The target was a nuclear transport factor 2 family protein.

Target sequence: MTAARADEAHDVEQPGLSLQDRLEIAELPARFCHYSDYAAYHRFADLFTEDVVTVLVGIGEYVGLQAQIQHARDTEKWTGAQAWHVVANLWIAPTEDGAAVHYYMLGMLRMGADAGGTVNTSGRFVDHVVRTPSGWRIRRREFTLDRPVVPPDMA

Starting binder sequence: DEEEKKKLKQALEQQYKLAKKGYDENKDNLSDEKKLQLLQLKMDAIMWMTAKGLLDPDFDFTDENPEKIKGEIDPSFLDMVKKVLQ

Here is the predicted structure of the unmutated complex.
Amino acid sequence: MTAARADEAHDVEQPGLSLQDRLEIAELPARFCHYSDYAAYHRFADLFTEDVVTVLVGIGEYVGLQAQIQHARDTEKWTGAQAWHVVANLWIAPTEDGAAVHYYMLGMLRMGADAGGTVNTSGRFVDHVVRTPSGWRIRRREFTLDRPVVPPDMA
Amino acid sequence: DEEEKKKLKQALEQQYKLAKKGYDENKDNLSDEKKLQLLQLKMDAIMWMTAKGLLDPDFDFTDENPEKIKGEIDPSFLDMVKKVLQ
């Protein structure tokens, strides 16, 4: 066995993620915020797999890279105000096929030319990421809003 | 059920448009808290329509006229918006 394989045998006891892996993974949610905030939606291909699923916990889901892009475009259309996102409290847990990335996201709004930023919403995310030939990508995103989202009363 | 799905879509479109109208007509006189509540009603409507596959690709996010919403306006949405505007 070569020296490289002996070093890998010791590394089998680690969580399966290198420091480089953790740094690349941690950037995915941050880059999502920046690409969303600056309308660089074509760059979502660098963040998500083609078959990505976003789950709105308790509500439903939307499937595929193009659905992620369209949702981001639709969100820009309805805010009408300056909006941006902040990722906080990020934590990375290795999984068998990649990692689970846990974080809080704050949706910020500026509600007037002279106003400071205000927290509009907050939620908890879990991004399930996988290694691809082009780097780490989000394959599944689970979003839990930190306030009740009640469907309209149809009865 | 297609009838229930149609009712949900109409209800969510009404929620969006009524909240937008309430915000746009009153924002100069609303507290930040009430502005935020109306914006959250808009956000919720879009989130529900997206997640249920009910958001039309050509949905006009700028249209605030409830009279363009097919069917009757649900009184519960009017009450919801009025409560925030109080």

All structures and binding effects here were predicted by a model, and experiments might show otherwise.

The first trial, M47H+F61A, changed two hydrophobic binder residues. Met47 in helix 2 lay against target Leu56, and Phe61 in a loop rested on target Asp74, Lys77 and Trp78. The pair was predicted to be deleterious, and no reliable bound structure emerged. A polar ring beside a leucine, or the loss of a broad aromatic surface, could each have been responsible. The starting design remained the running best.

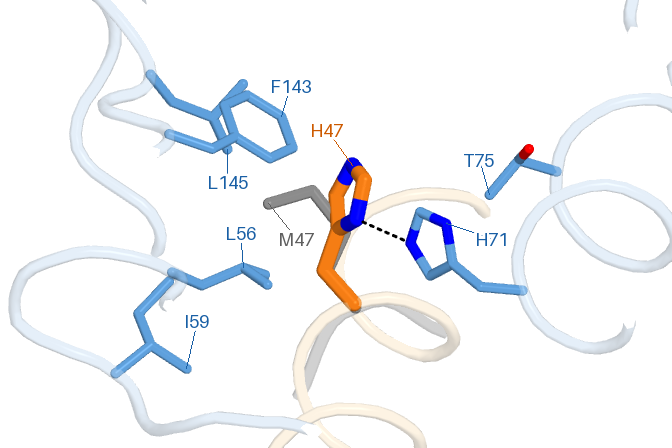
M47H, with the old side chain in gray, the new one in orange, and target residues including Leu56, Ile59 and Leu145 in blue. Here and below, any dashes link polar atoms that lie close in one sampled model; a bond that most other predictions lack is treated as absent in the text.

In L12I+K35R, the binder's Leu12 in helix 1 had touched target Pro152, and its Lys35 in helix 2 had touched target Met111. The predicted effect was negative, and the binder's placement became uncertain. Both mutations preserved chemical class, so shape may have mattered, whether the branching of isoleucine near the backbone or the wider tip of arginine.

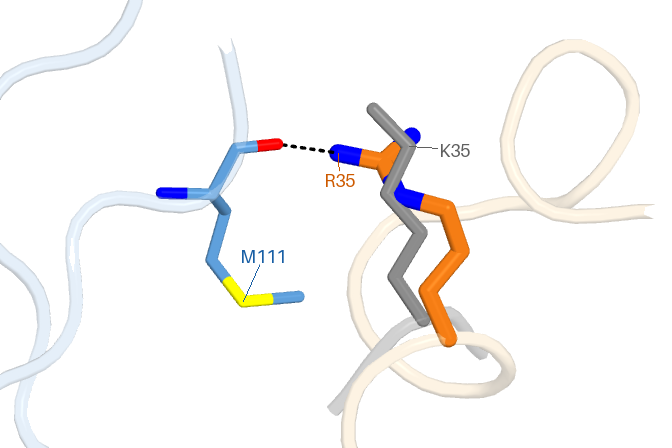
The K35R mutation beside target Met111.

K35Q alone then replaced the lysine next to target Met111 with a shorter, uncharged amide. It was predicted to be deleterious, with no dependable model of the complex. Lysine's long hydrocarbon stem may have suited the methionine, although a role for its charge could not be excluded.

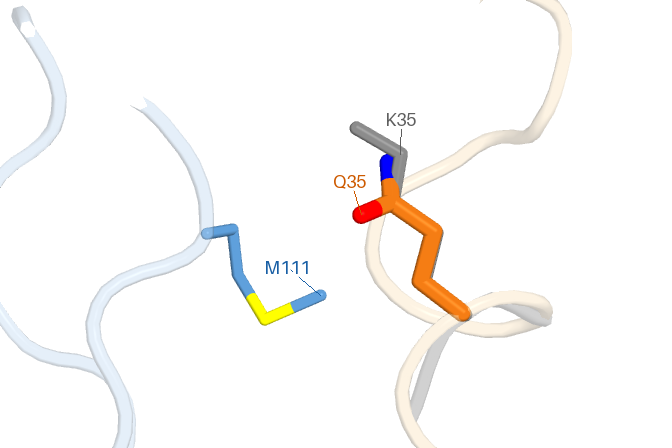
The K35Q mutation beside target Met111.

Q15E put a negative charge in binder helix 1, where Gln15 had only grazed target Pro152. The predicted effect was negative, and the binding geometry was unresolved. So slight a contact did not explain the result, though repulsion from nearby target Asp153 was one possibility.

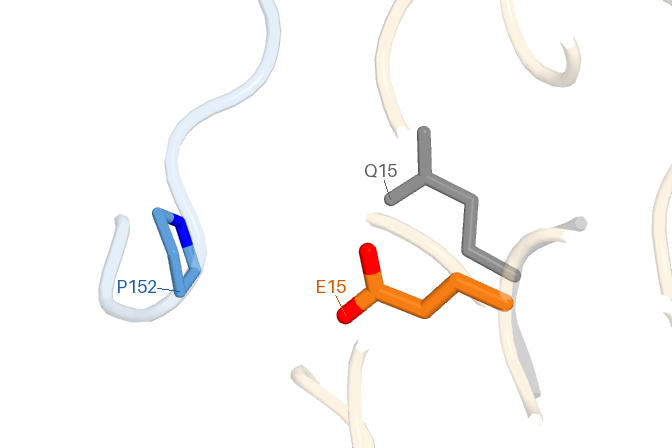
The Q15E mutation near target Pro152.

M43W+F61H altered binder Met43 in helix 2, which sat against target Trp78 and Thr121, along with Phe61, which also touched that tryptophan. The combination was predicted to be deleterious and gave no trustworthy arrangement of the two chains. An indole may have been too bulky at position 43, or histidine too polar a substitute for phenylalanine.

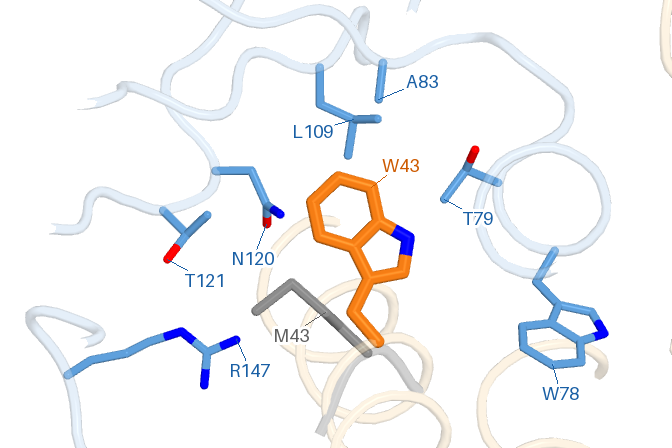
The M43W mutation among target residues including Trp78, Asn120, Thr121 and Arg147.

Y16H+Q40M came next. Binder Tyr16 in helix 1 had leaned on target Trp78, while Gln40 in helix 2 had hydrogen-bonded to the backbone of target Asn120 and lain along target Arg147. The predicted effect was negative, and the new contacts could not be assigned. Methionine lacks the amide that made the hydrogen bond, and histidine offers a smaller ring than tyrosine, so either change could have contributed.

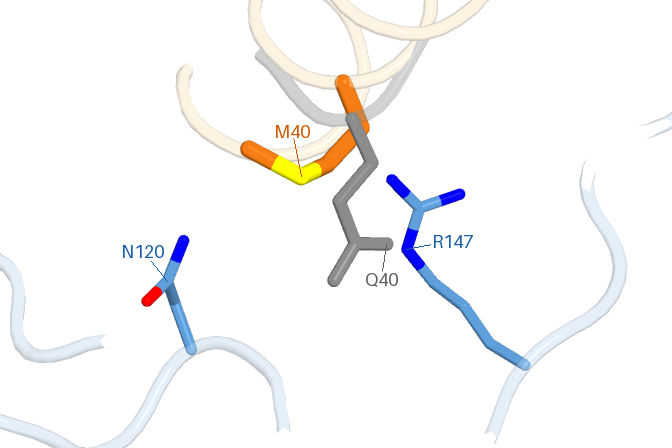
The Q40M mutation with target Asn120 and Arg147.

K42Y replaced a lysine in binder helix 2 that both packed against target Trp78 and hydrogen-bonded to its backbone. The mutation was predicted to be deleterious, leaving the bound orientation in doubt. A rigid ring perhaps could not fit where a flexible chain had reached along the tryptophan. The running best was still the starting design.

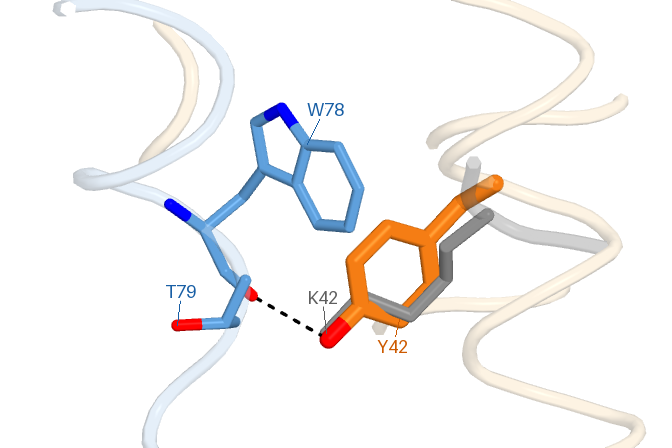
The K42Y mutation with target Trp78 and Thr79.

D32Y+M43Q changed two positions in binder helix 2: Asp32, which scarcely reached target Met111, and Met43, which contacted target Trp78 and Thr121. The pair was predicted to be strongly beneficial and became the running best. Tyr32 lay against target Met111 and Thr118. Gln43 kept the methionine's packing partners and added hydrogen bonds to target Asn120 and Arg147. The ring probably extended the interface while the amide satisfied polar groups, but their separate contributions were not isolated.

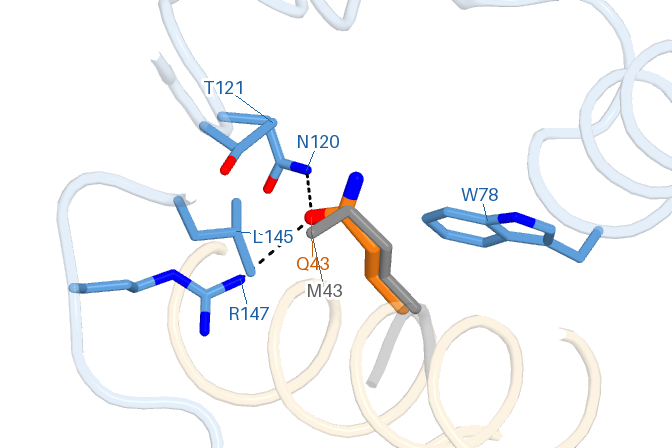
The M43Q mutation among target Trp78, Asn120, Thr121, Leu145 and Arg147.

On that background, Q40N shortened the binder glutamine that bonded to the backbone of target Asn120 and touched target Arg147. It was predicted to be neutral and was not kept. Asn40 hydrogen-bonded to Arg147 instead and still packed against it. Elsewhere, binder Tyr32 gained a bond to the backbone of target Val119, while binder Gln43 and Ala51 lost theirs to target Asn120 and Glu61, respectively. The gains and losses apparently balanced.

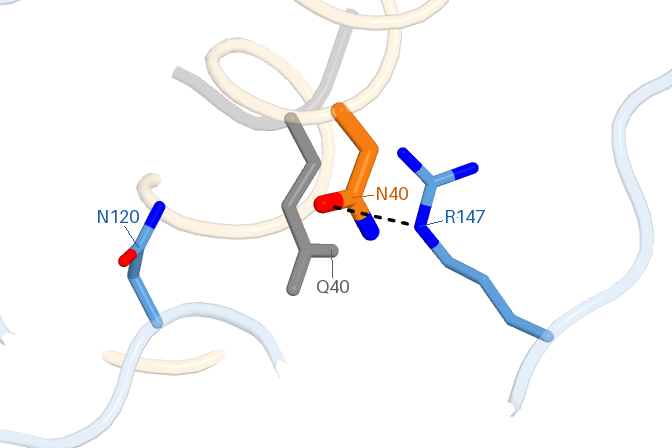
The Q40N mutation with target Asn120 and Arg147.

F77A removed a ring in binder helix 3 that had rested on target Pro152. The predicted effect was positive, and the mutation joined the running best. Ala77 only brushed the proline, but neighboring binder Ser76 now packed against it. Binder Gln43 lost its bond to target Arg147, and binder Met47 its contact with target Phe143. The smaller residue may have let the target loop settle more comfortably against helix 3, although the contacts gave no clear explanation.

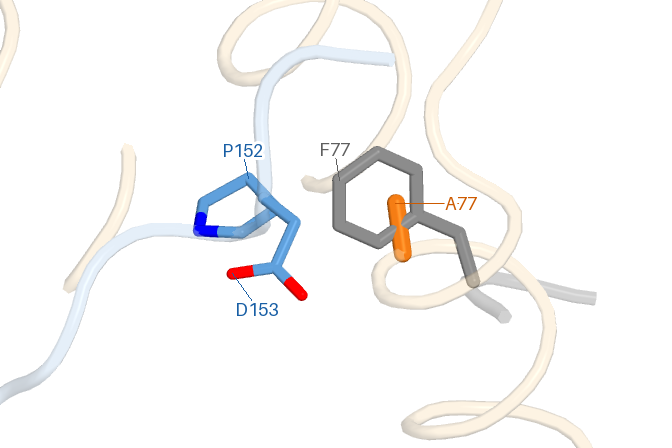
The F77A mutation near target Pro152 and Asp153.

Q40F+D74L made two polar binder positions hydrophobic. Gln40 had engaged the target's Asn120 backbone and Arg147, and the binder's own Asp74, in a loop, had lightly touched the target's tail from Pro152 to Ala155. The predicted effect was strongly negative. Phe40 still lay on Arg147 but made no hydrogen bond, and Leu74 found no lasting partner. Binder Trp48 and Ala51 also lost their bonds to the backbones of target Val149 and Glu61. Either site, or both, may have needed a polar group.

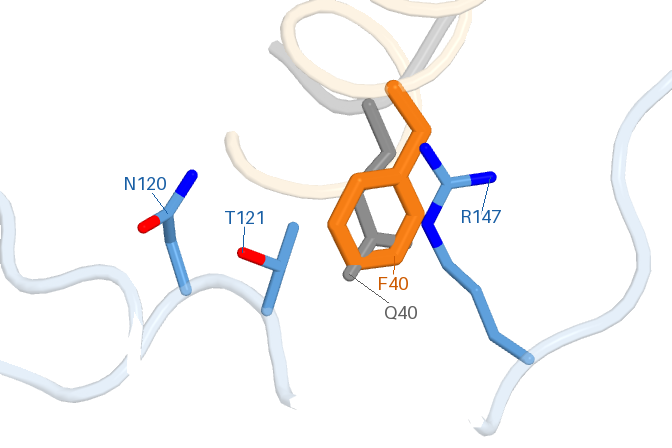
The Q40F mutation with target Asn120, Thr121 and Arg147.

D74N exchanged the same binder aspartate, loosely associated with the target's tail, for its amide counterpart. It was predicted to be beneficial and was carried forward. Asn74 formed a hydrogen bond to the backbone of target Asp153. Unlike aspartate, asparagine can donate a hydrogen bond from its side chain, and it brings no negative charge to an acidic neighbor. Both properties plausibly helped.

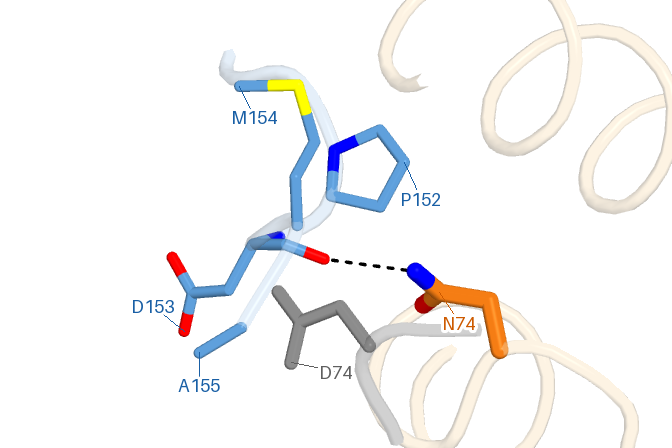
The D74N mutation beside target Pro152, Asp153, Met154 and Ala155.

In T50Y+P57T, binder Thr50 in helix 2 had contacted target Tyr62, and binder Pro57 in a loop had skimmed target Gln70. The pair was predicted to be deleterious. Tyr50 nevertheless packed against target Tyr62, His71 and Asp74, and hydrogen-bonded to that aspartate and to the backbones of target Gln70 and His71. Thr57 had no consistent contact, binder Leu55 left target Asp74, and binder Tyr23 lost a bond to the backbone of target Met111. The large ring may have displaced other interactions, or removing proline may have loosened the loop.

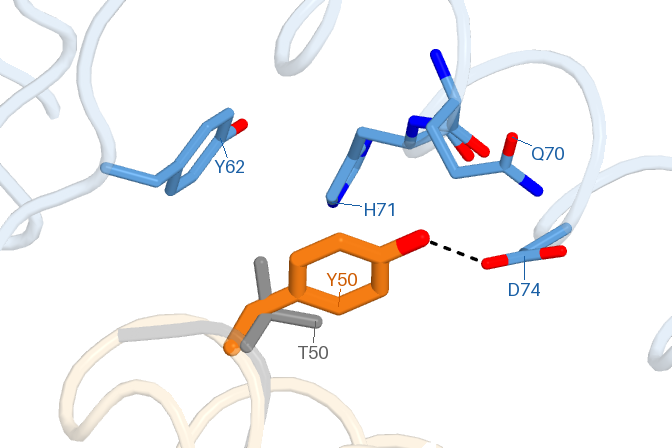
The T50Y mutation among target Tyr62, Gln70, His71 and Asp74.

K42Q revisited binder Lys42, which in the running best lay along target Trp78. The mutation was predicted to be neutral, so lysine stayed. Gln42 preserved the packing and hydrogen-bonded to the tryptophan, while binder Thr50 gained contact with target His71 and binder Gln43 lost its packing against target Thr121. Together with K42Y, tested on an earlier background, this suggested that a slender, flexible chain mattered more here than charge.

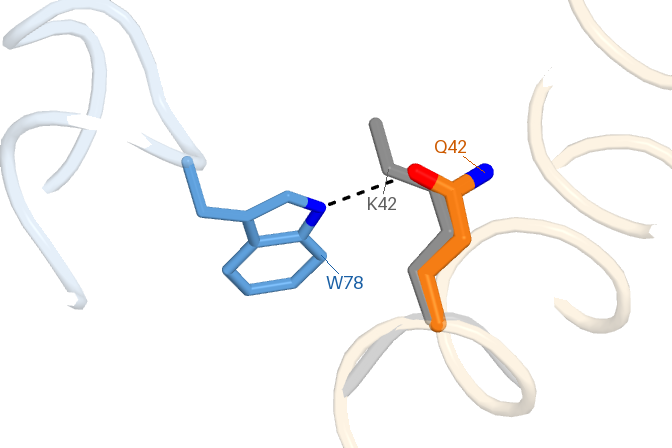
The K42Q mutation beside target Trp78.

N74G removed the binder side chain that bonded to the backbone of target Asp153. It was predicted to be strongly deleterious. Gly74 made only glancing contact with the target's tail, and binder Ala77 no longer packed against target Pro152. Hydrogen bonds from binder Trp48 to target Val149 and from binder Tyr32 to target Thr118 also disappeared. The asparagine probably helped hold the tail in place, and glycine may also have made the binder loop too mobile.

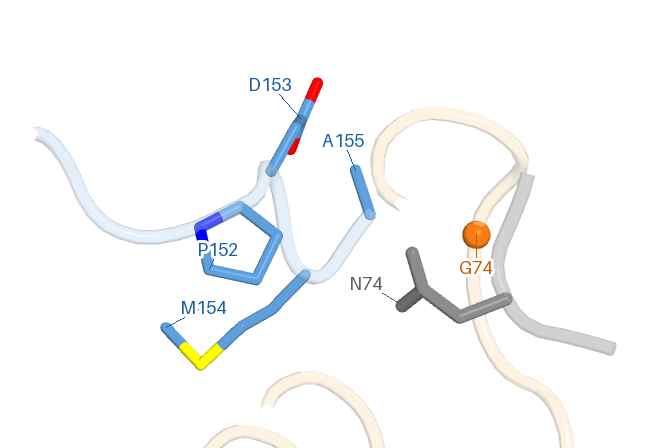
The N74G mutation beside target Pro152, Asp153, Met154 and Ala155.

L8F enlarged a leucine in binder helix 1 that touched target Met154. The predicted effect was neutral, and the running best was unchanged. Phe8 reached target Pro151 as well as Met154, and binder Ala11 replaced binder Lys7 as another partner of the methionine. This patch seemed to accept either hydrophobic residue without rewarding the larger one.

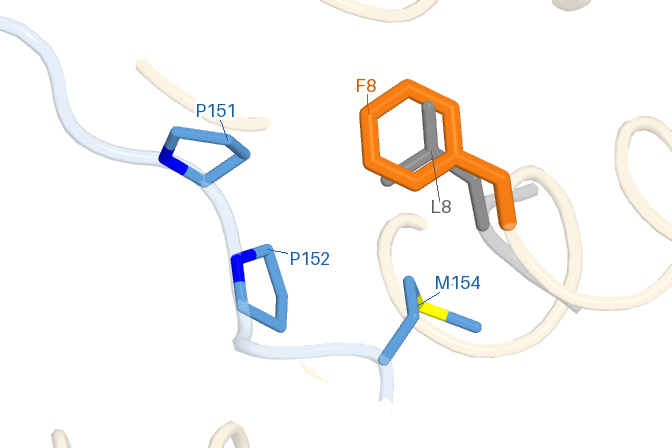
The L8F mutation with target Pro151, Pro152 and Met154.

W48V+L55K changed binder Trp48 in helix 2, which contacted target Ile59 and Pro151 and bonded to the backbone of target Val149, and binder Leu55, a loop residue against target Asp74. The pair was predicted to be neutral and was not retained. Val48 kept only the Ile59 contact, whereas Lys55 added a salt bridge to the aspartate. Binder Ile46 and Met47 also lost contact with target Trp78 and Leu56, respectively. The ion pair and a restored bond from binder Gln43 to target Arg147 may have offset the losses, but neither mutation was tried alone.

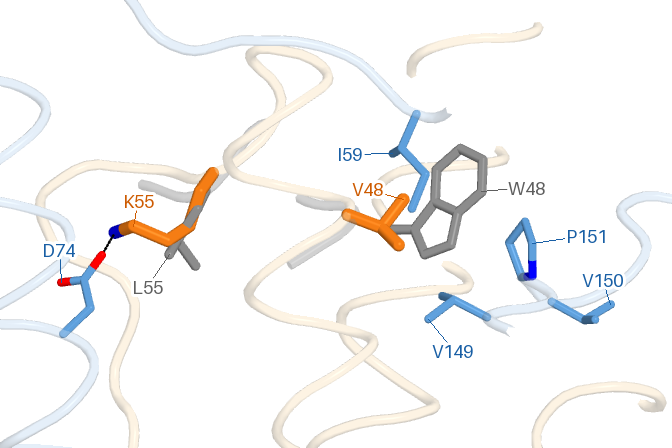
The W48V+L55K mutations with target Ile59, Asp74, Val149, Val150 and Pro151.

L55M gave the binder an unbranched side chain where leucine had met target Asp74. It was predicted to be neutral, and leucine was kept. Met55 hardly touched the aspartate, while binder Thr50 gained packing and a hydrogen bond with target His71, possibly an even exchange.

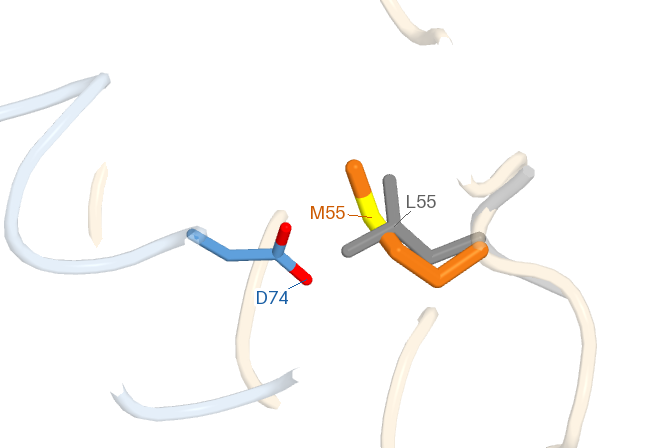
The L55M mutation near target Asp74.

The best design overall carried D32Y+M43Q+D74N+F77A. Its interface was modelled with confidence, and the predicted effect relative to the starting design was strongly positive.

Final binder sequence: DEEEKKKLKQALEQQYKLAKKGYDENKDNLSYEKKLQLLQLKQDAIMWMTAKGLLDPDFDFTDENPEKIKGEINPSALDMVKKVLQ

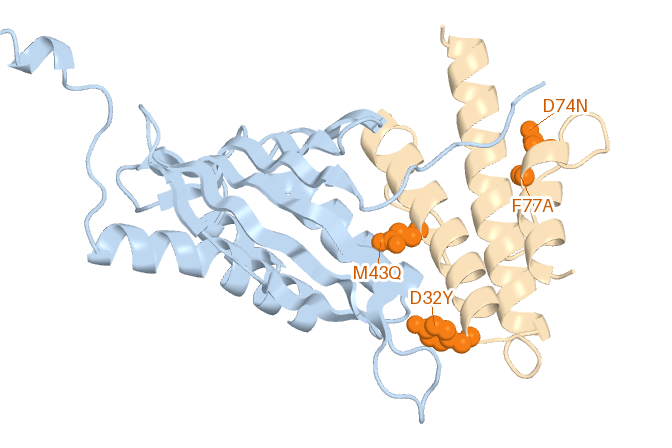
The whole final complex, with the target in pale blue, the binder in pale orange and the side chains that differ from the start as orange spheres.

The predictions favored a binder whose helix 2 carried most of the interface with a mixture of polar and hydrophobic side chains. Amides at binder positions 40 and 43 hydrogen-bonded to the target strand bearing Asn120 and Thr121, and binder Asp44 paired with target Arg147. Tyrosine at binder position 32, favored jointly with Gln43, covered target Met111 and Thr118. Binder Leu39, Met47, Trp48 and Ala51 supplied nonpolar surface for target Leu109, Leu56 and Ile59, while binder Tyr16, Lys42, Ile46 and Phe61 gathered around target Trp78. At the target's tail, the preferred binder had hydrophobic residues at 8 and 12, asparagine at 74 to bond to the backbone, and a small residue at 77.

The predictions tolerated phenylalanine at binder position 8, asparagine at 40, glutamine at 42 and methionine at 55. They disfavored glutamate at 15, glutamine at 35, tyrosine at 42 and especially glycine at 74. Hydrophobic replacements at 40 or 74, large rings at 43 or 50, histidine at 16 or 47 and loss of Phe61 also appeared in disfavored designs, though only as members of pairs. Added contact alone was not enough, and the favored design combined close packing with amides that could reach the target's polar groups.